# Substitutions in a minibinder against a Tsarbombavirus DUF7349 protein

The binder covered a surface made mostly of loops and short strands on its target, a DUF7349 domain-containing protein from Tsarbombavirus. This surface offered two adjacent phenylalanines, a strand leading into a tyrosine-bearing loop, and a further loop carrying an isoleucine and an aspartate. The starting design, an 82-residue minibinder, lay against it with its second and third helices. All structures and binding outcomes here were computed rather than measured.

Target sequence: MLIHEFFANKTVATYYGQVSFNEKGENDELPVEHQKELAKIDGYTFVDNAPKKAAPKKPASKAKAEDKEDKE

Starting binder sequence: QNFDVDDLSDAEVRRVFRQMRRLLRRKRASARMFRIFRVLFNTFLRIYRMFKERGGSRAFLRQILQDIIDTFMEYLAAFLSQ

Modelled complex:
């Protein structure tokens, strides 16, 4: 997730095209690699959204972990 | 506002932002307003340096500058309306 706290409700030009920020100054539409590149620019921040719950790349482990997380 | 980015230099950009900083000081702007100004200025300055080093679309540079100015003016107007 790309954040610029002062671009809330704005569409701002970037090297990767125009980026629209929601009321919280957030965008999750831009590819993650581009988000990380923009975060090198002062004012932008990258927050890793993918592992906020269970990482999708852990579905096999998640099958076991979900059995544990749900009950055990 | 038509801003000719082809004629922009670091000195001219710094002069404009110095004048804006002086305005904030004259209006007794809060520390938050100075932080907003500083963050927006650093965002633009970094992009401007990347444009000078790597090249790129002058239209994007102009639009980024306008986006930052518009954003700053909105925050400033809100502060002055208090």
């Amino acid at each position: 997730m790309l954040i610029h706290e002062f671009f809330a409700n704005k569409t701002v030009a970037t090297y990767y095209g125009q980026v629209s920020f929601n009321e919280k100054g957030e965008n999750d539409e831009l590819p993650v690699e581009h988000q990380k590149e923009l975060a090198k620019i002062d004012g932008y921040t990258f927050v890793d959204n993918a592992p906020k719950k269970a990482a999708p790349k852990k579905p096999a482990s998640k099958a076991k972990a979900e059995d544990k997380e749900d009950k055990e | 506002q038509n801003f000719d980015v082809d004629d922009l230099s670091d000195a001219e950009v710094r002069r404009v932002f110095r004048q804006m900083r002086r305005l904030l000081r004259r209006k007794r702007a809060s520390a938050r307003m100075f932080r907003i100004f500083r963050v927006l200025f650093n965002t633009f300055l970094r992009i401007y340096r990347m444009f000078k080093e790597r090249g790129g679309s002058r239209a994007f540079l102009r639009q980024i500058l306008q986006d930052i100015i518009d954003t700053f003016m909105e925050y400033l107007a809100a502060f002055l309306s208090q």

In each round, a script made substitutions in the baseline, the best design up to that point. They were carried forward only where stated. Substitutions always refer to the binder, and target residues are marked as such.

1. Ile36→Phe replaced a helix 2 side chain that rested against target Phe6. Against the target, the variant was predicted to perform far worse than the baseline. It could not be placed reliably on the target, so its contacts were unknown. A rigid aromatic ring may have been too bulky for the space beside target Phe6.

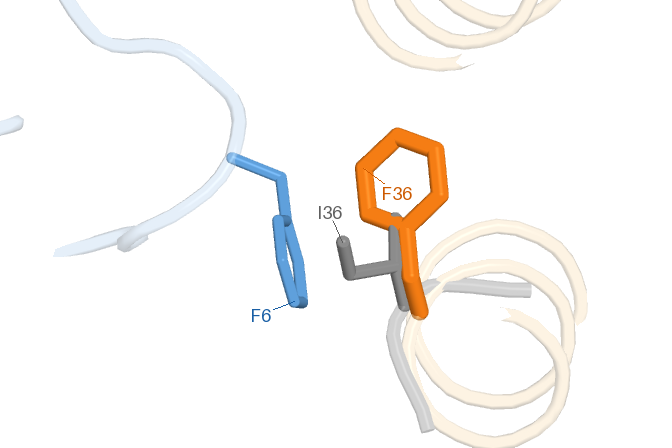
Ile36→Phe beside target Phe6, with the old side chain in gray, the new one in orange and the target in blue. Throughout, dashed lines are the polar contacts of just the one model drawn; some don't hold up in repeat predictions, and the text doesn't count them.

2. Phe51→Leu changed a helix 2 residue whose backbone formed a hydrogen bond with target Tyr15. The binder's modelled hold on the target was essentially unchanged. Leu51 lay against that tyrosine without the hydrogen bond, so in this design one kind of contact may have made up for the other.

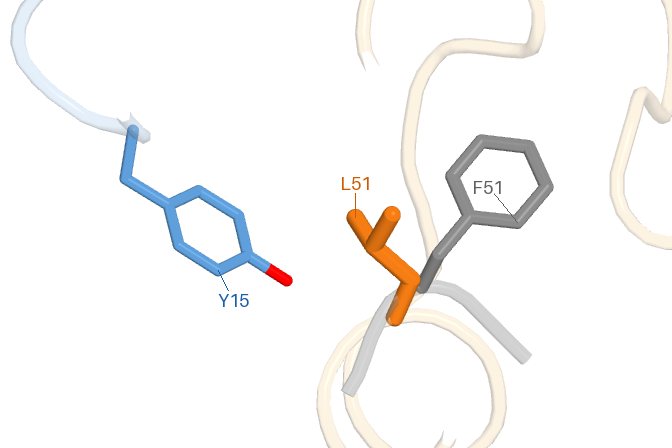
Phe51→Leu, shown with target Tyr15.

3. Phe60→Leu, in helix 3, removed a ring that only grazed target Ala13 and Thr14. The predicted interaction benefited, and the variant became the baseline. Leu60 reached target Tyr15 and binder Ile64 settled against target Thr14, although binder Met50 lost its contact with the tyrosine. The smaller, more flexible leucine probably let this part of the helix fit the target loop more closely.

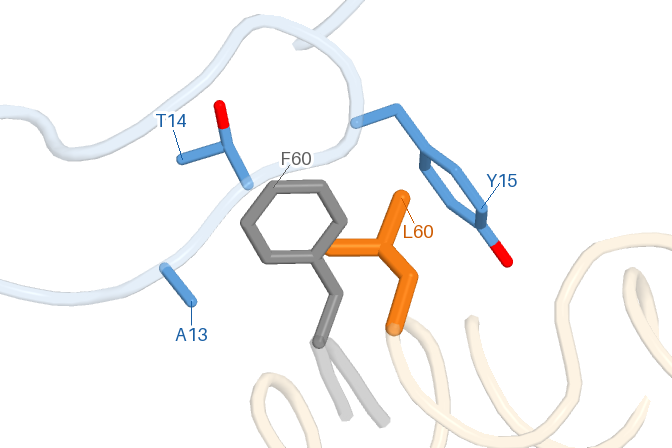
Phe60→Leu, shown with target Ala13, Thr14 and Tyr15.

4. Arg35→Gln/Tyr75→Ile altered two residues that leaned on target Phe6. Arg35, in helix 2, also formed a salt bridge with target Glu5, while Tyr75, in helix 3, hydrogen-bonded to the phenylalanine's backbone. Relative to the baseline, the pair sharply lowered predicted affinity. Gln35 made no lasting contact, and Ile75 kept the packing but not the hydrogen bond. Losing both polar links probably outweighed new packing by binder Met50 and Thr71, though the cost of each substitution could not be separated.

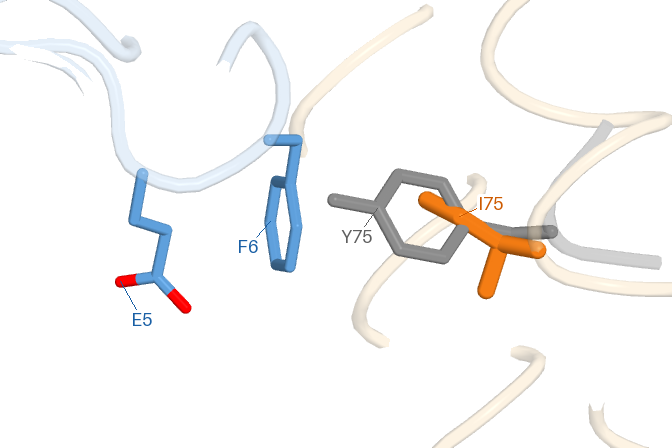
The Tyr75→Ile substitution, shown with target Glu5 and Phe6.

5. Tyr75→Ala removed the ring and hydroxyl that had engaged target Phe6 and its backbone. This left a weaker predicted binder. Ala75 had no stable contact with the target, and binder Arg35 and Leu40 also lost touch with target Phe6, although binder Thr71 gained it. A methyl group was presumably too short to cover this edge of the interface.

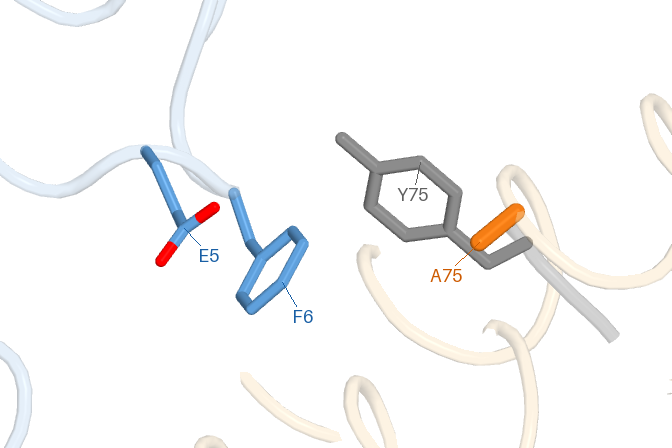
Tyr75→Ala, shown with target Glu5 and Phe6.

6. Arg46→Gly deleted a helix 2 side chain that lay across target Ile41 and Asp42. With it installed, the design was expected to bind about as well as the baseline. Gly46 only brushed target Ile41, and binder Leu40 left target Phe6. However, binder Arg54 gained a salt bridge with target Glu37, and binder Met50 and Gly55 engaged target Tyr15. These gains and losses may have cancelled out.

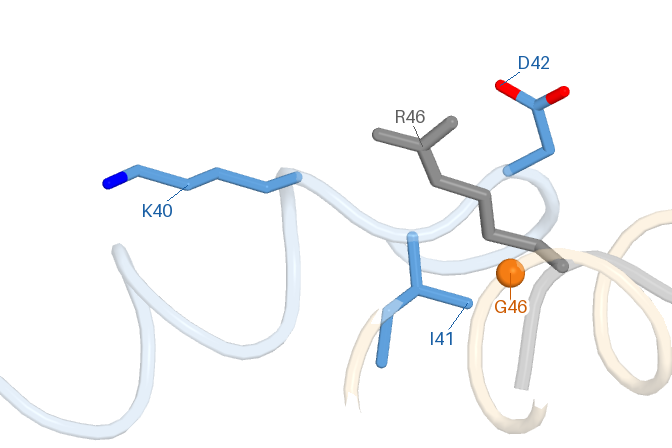
Arg46→Gly, shown with target Lys40, Ile41 and Asp42.

7. Ile36→Trp/Leu40→Thr changed successive turns of helix 2, where both residues touched target Phe6 and Leu40 also met target Phe7. The variant performed far worse than the baseline in the prediction, and no dependable binding arrangement emerged. Tryptophan may have crowded the site, as suspected for phenylalanine in round 1, while the shorter, polar threonine may have given up hydrophobic contact. Neither could be blamed alone.

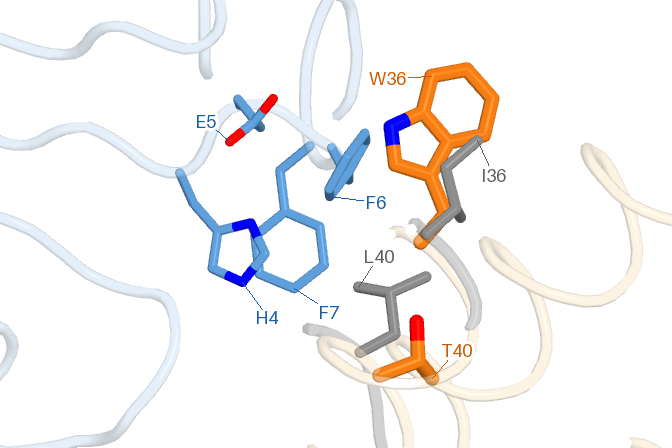
Ile36→Trp/Leu40→Thr laid onto the earlier design's pose, with target His4, Glu5, Phe6 and Phe7.

8. Ile64→Ala shortened a helix 3 residue that spanned target Ala13, Thr14 and Tyr15. The binder's computed hold on the target was weaker. Ala64 retained only target Ala13, and helix 2 lost contacts with target Phe6 and Ile41. New contacts formed with target Phe7 and Tyr15, but in this background they apparently did not repay the lost packing.

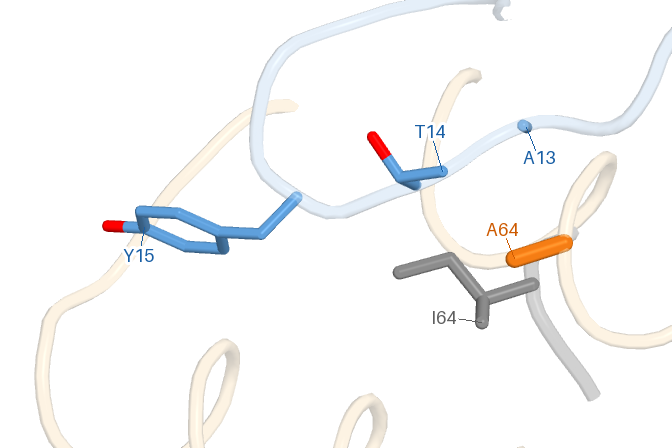
Ile64→Ala, shown with target Ala13, Thr14 and Tyr15.

9. Arg46→Gly/Ile64→Ala combined two earlier substitutions, trimming the arginine that met target Ile41 and Asp42 and the isoleucine that met target Ala13 through Tyr15. The modelled interaction benefited, and both were carried forward. As before, Gly46 skimmed target Ile41 and Ala64 sat on target Ala13. Binder Thr43, Ile47 and Met50 gained contacts with target Phe7, Thr14 and Tyr15, respectively, while binder Arg35 and Leu40 left target Phe6 and binder Leu60 left the tyrosine. Since one substitution had been neutral alone and the other harmful, the gain belonged to the pair. Removing bulk from both helices may have allowed them to settle differently on the target.

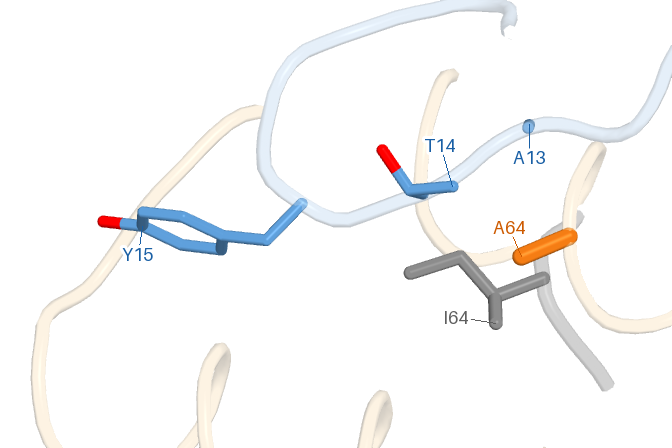
The Ile64→Ala substitution of the pair, shown with target Ala13, Thr14 and Tyr15.

10. Arg54→Ala removed a side chain at the end of helix 2 that lay on target Tyr15, hydrogen-bonded to target Tyr16 and formed a salt bridge with target Glu37. Compared with the new baseline, it lowered predicted affinity. Ala54 kept only the contact with target Tyr15, and binder Ile47, Met50 and Ile68 each lost some packing. Arginine's reach and positive charge probably helped secure this end of the interface.

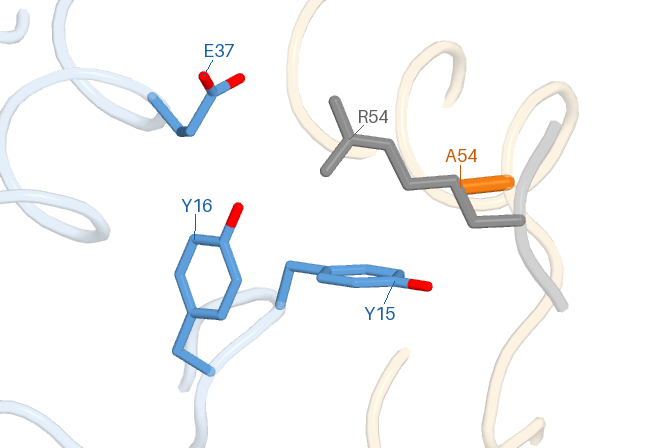
Arg54→Ala, shown with target Tyr15, Tyr16 and Glu37.

11. Arg35→Leu/Leu60→Tyr replaced the arginine paired with target Glu5 and the leucine that now rested on target Ala13 and Gly17. The result was a weaker binder in the prediction. Leu35 found no steady partner, Tyr60 scarcely reached target Thr14, and helix 2 lost packing along target Thr14 through Tyr16. Both the missing salt bridge and the return of an aromatic ring at position 60 were plausible causes.

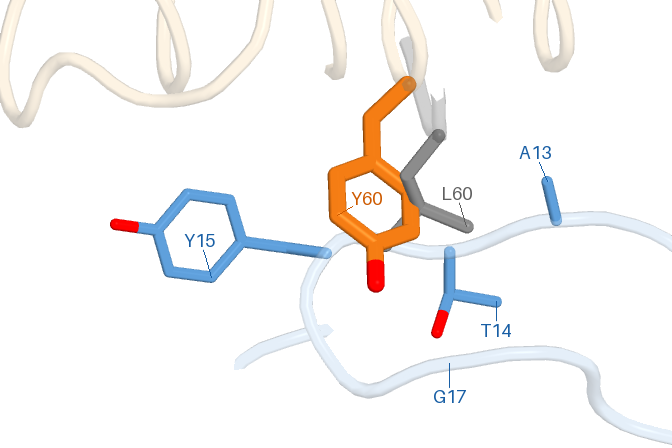
The Leu60→Tyr substitution, shown with target Ala13, Thr14, Tyr15 and Gly17.

12. Phe51→Leu was tried again, on a baseline in which the phenylalanine packed against target Tyr15. With it installed, the design was expected to be an inferior binder. Leu51 still touched the tyrosine, but binder Ile47 lost target Thr14 and Ile41, binder Met50 lost target Tyr16, and binder Arg54 came near the like charge of target Lys40. The contrast with round 2 suggested that the ring had become more useful as the surrounding interface changed.

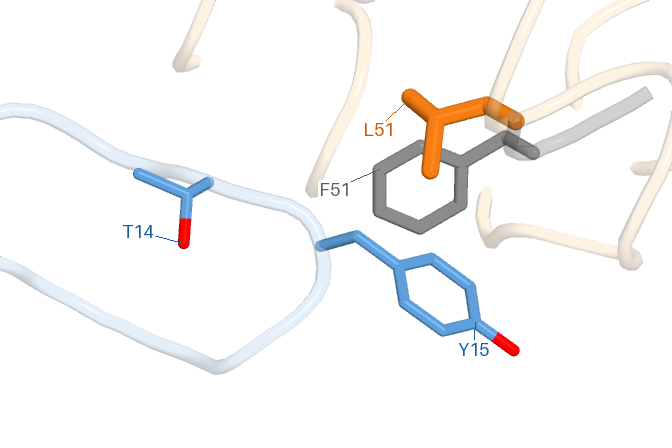
Phe51→Leu, shown with target Thr14 and Tyr15.

13. Gln63→Leu put a hydrophobic side chain in place of a polar helix 3 residue that touched target Ala13. The variant was predicted to perform worse than the baseline. Leu63 kept that contact, but binder Ile47, Met50 and Ile68 lost packing, and binder Arg54 again approached target Lys40. The local contact did not explain the result, which may have reflected a shift in how the whole binder sat.

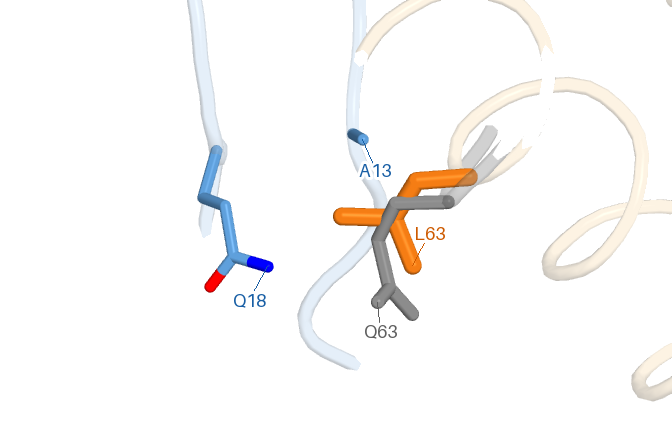
Gln63→Leu, shown with target Ala13 and Gln18.

14. Glu12→Gly changed a helix 1 residue that had no persistent contact with the target. The binder's predicted hold was stronger, and the substitution joined the baseline. Gly12 made no steady contact either, and none changed elsewhere, so the interface offered no explanation.

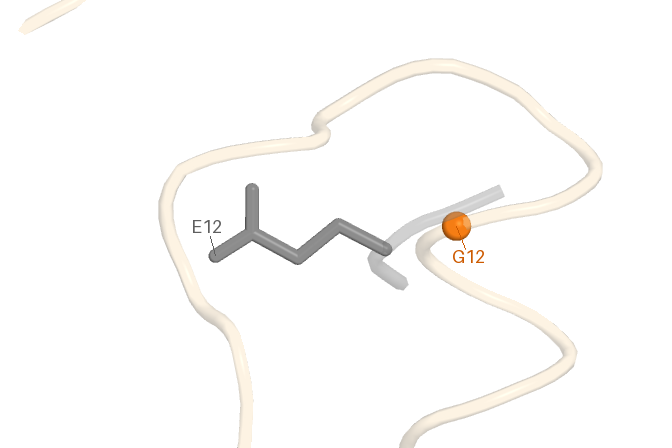
Glu12→Gly, with no target residue near enough to be drawn.

15. Val39→Ile added a carbon to a helix 2 side chain resting on target Phe6. The computed interaction was largely unaffected. Ile39 met the same ring, and binder Asn42 picked up a contact with target Asp42. The site seemed to accept either branched hydrophobic residue.

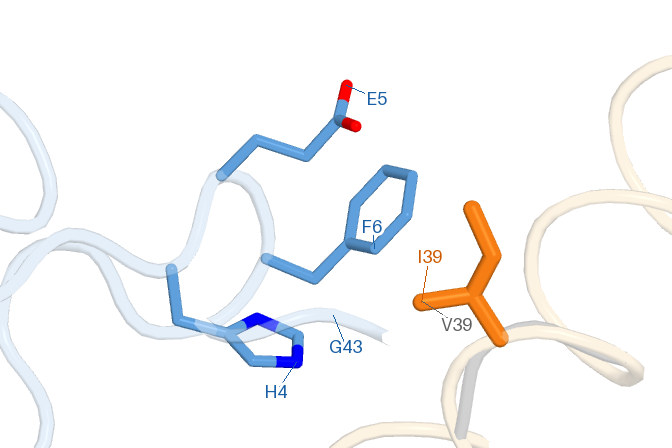
Val39→Ile, with the old binder laid onto the new pose beside target His4, Glu5, Phe6 and Gly43.

16. Thr43→Met replaced a residue in the middle of helix 2 that hydrogen-bonded to target His4 and the backbone of target Asp42 while touching target Phe7 and Tyr44. Predicted affinity fell far below the baseline. Met43 lay against target His4, Phe7, Ile41 and Tyr44 but made neither hydrogen bond, and binder Ile47 and Ile68 lost packing. The longer side chain, lacking a hydroxyl, probably left polar groups unsatisfied and displaced its neighbours.

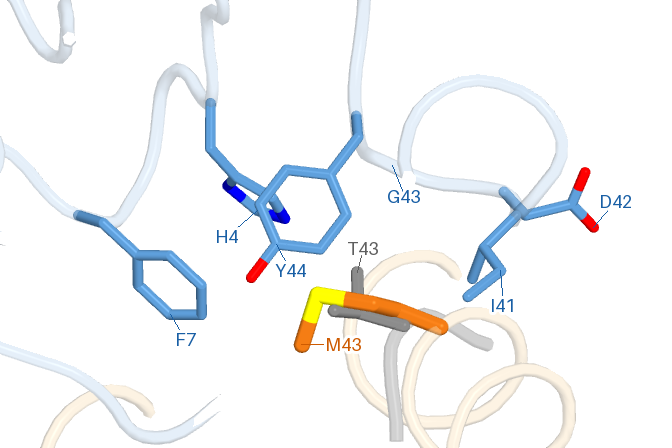
Thr43→Met, shown with target His4, Phe7, Ile41, Asp42, Gly43 and Tyr44.

17. Ile36→Val/Glu74→Ala shortened both the isoleucine on target Phe6 and a helix 3 glutamate that formed a salt bridge with target Lys10. The pair left a design predicted to bind about equally well. Val36 still met the phenylalanine, whereas Ala74 hardly reached the lysine. Unless the two effects offset each other, a smaller aliphatic residue sufficed at position 36 and this salt bridge contributed little.

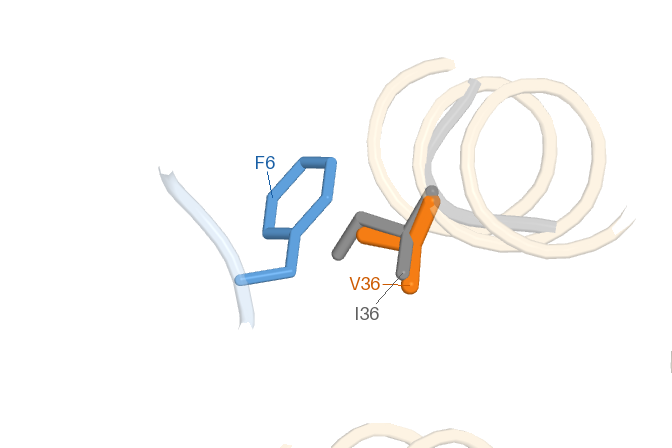
The Ile36→Val substitution, with the old binder laid onto the new pose beside target Phe6.

18. Asp67→Asn neutralized a helix 3 residue that touched target Val12 and hydrogen-bonded to the backbone of target Ala13. With asparagine installed, the design was expected to be a roughly equivalent binder. Both contacts survived, and binder Leu60 gained one with target Ala13. Shape and hydrogen bonding appeared to matter more here than charge.

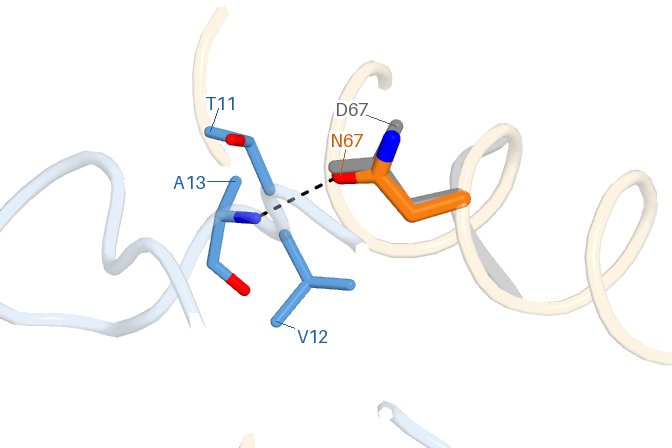
Asp67→Asn, shown with target Thr11, Val12 and Ala13.

19. Val5→Ile enlarged a loop residue near the binder's N-terminus that had no regular contact with the target. The variant was predicted to perform on par with the baseline. Ile5 likewise stayed out of the interface, which probably explained why the extra carbon made little difference.

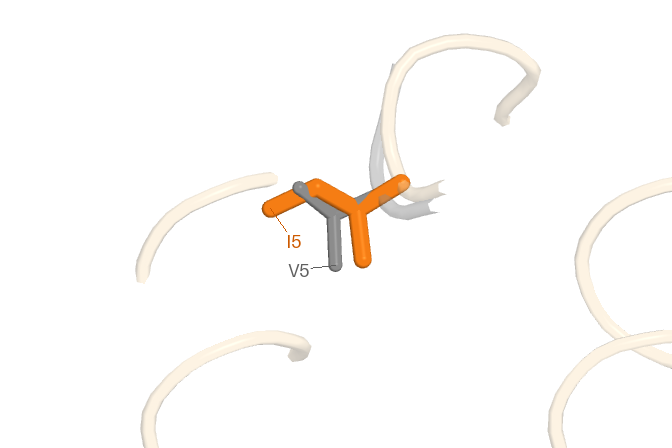
Val5→Ile, with no target residue near enough to be drawn.

The best design overall was the baseline established in round 14, carrying Glu12→Gly/Arg46→Gly/Phe60→Leu/Ile64→Ala. It was predicted to bind far better than the starting design, and its interface was modelled with confidence.

Final binder sequence: QNFDVDDLSDAGVRRVFRQMRRLLRRKRASARMFRIFRVLFNTFLGIYRMFKERGGSRALLRQALQDIIDTFMEYLAAFLSQ

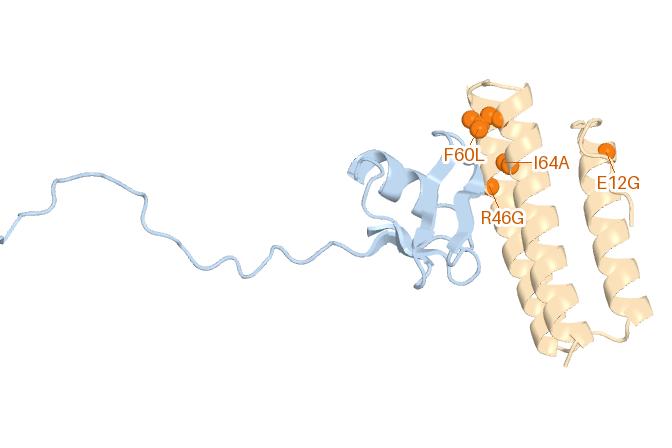
The whole final complex, with the target in pale blue, the binder in pale orange and the side chains that differ from the start as orange spheres.

Taken together, the predictions favored hydrophobic cover over target Phe6 and Phe7, supplied by binder positions 36, 39, 40, 68, 71 and 75. Isoleucine or valine suited positions 36 and 39, and tyrosine suited position 75. The polar residues with the clearest support were binder Thr43, hydrogen-bonded to target His4 and Asp42, and binder Arg54, reaching target Tyr16 and Glu37. Binder Arg35 may also have helped, but it was only changed alongside other residues. Position 67 accepted aspartate or asparagine, and the charge at position 74 appeared dispensable.

Along target Ala13 through Gly17, the predictions favored binder Phe51, Leu60 and Gln63, beside packing from the unvaried Ile47 and Met50. Small residues at binder positions 46 and 64 helped only together, and Gly12 helped for no visible reason. The changes to avoid were aromatic rings at positions 36 and 60, methionine at 43, loss of the long side chains at 54 and 75, leucine at 63 and, once the neighbouring packing had shifted, leucine at 51.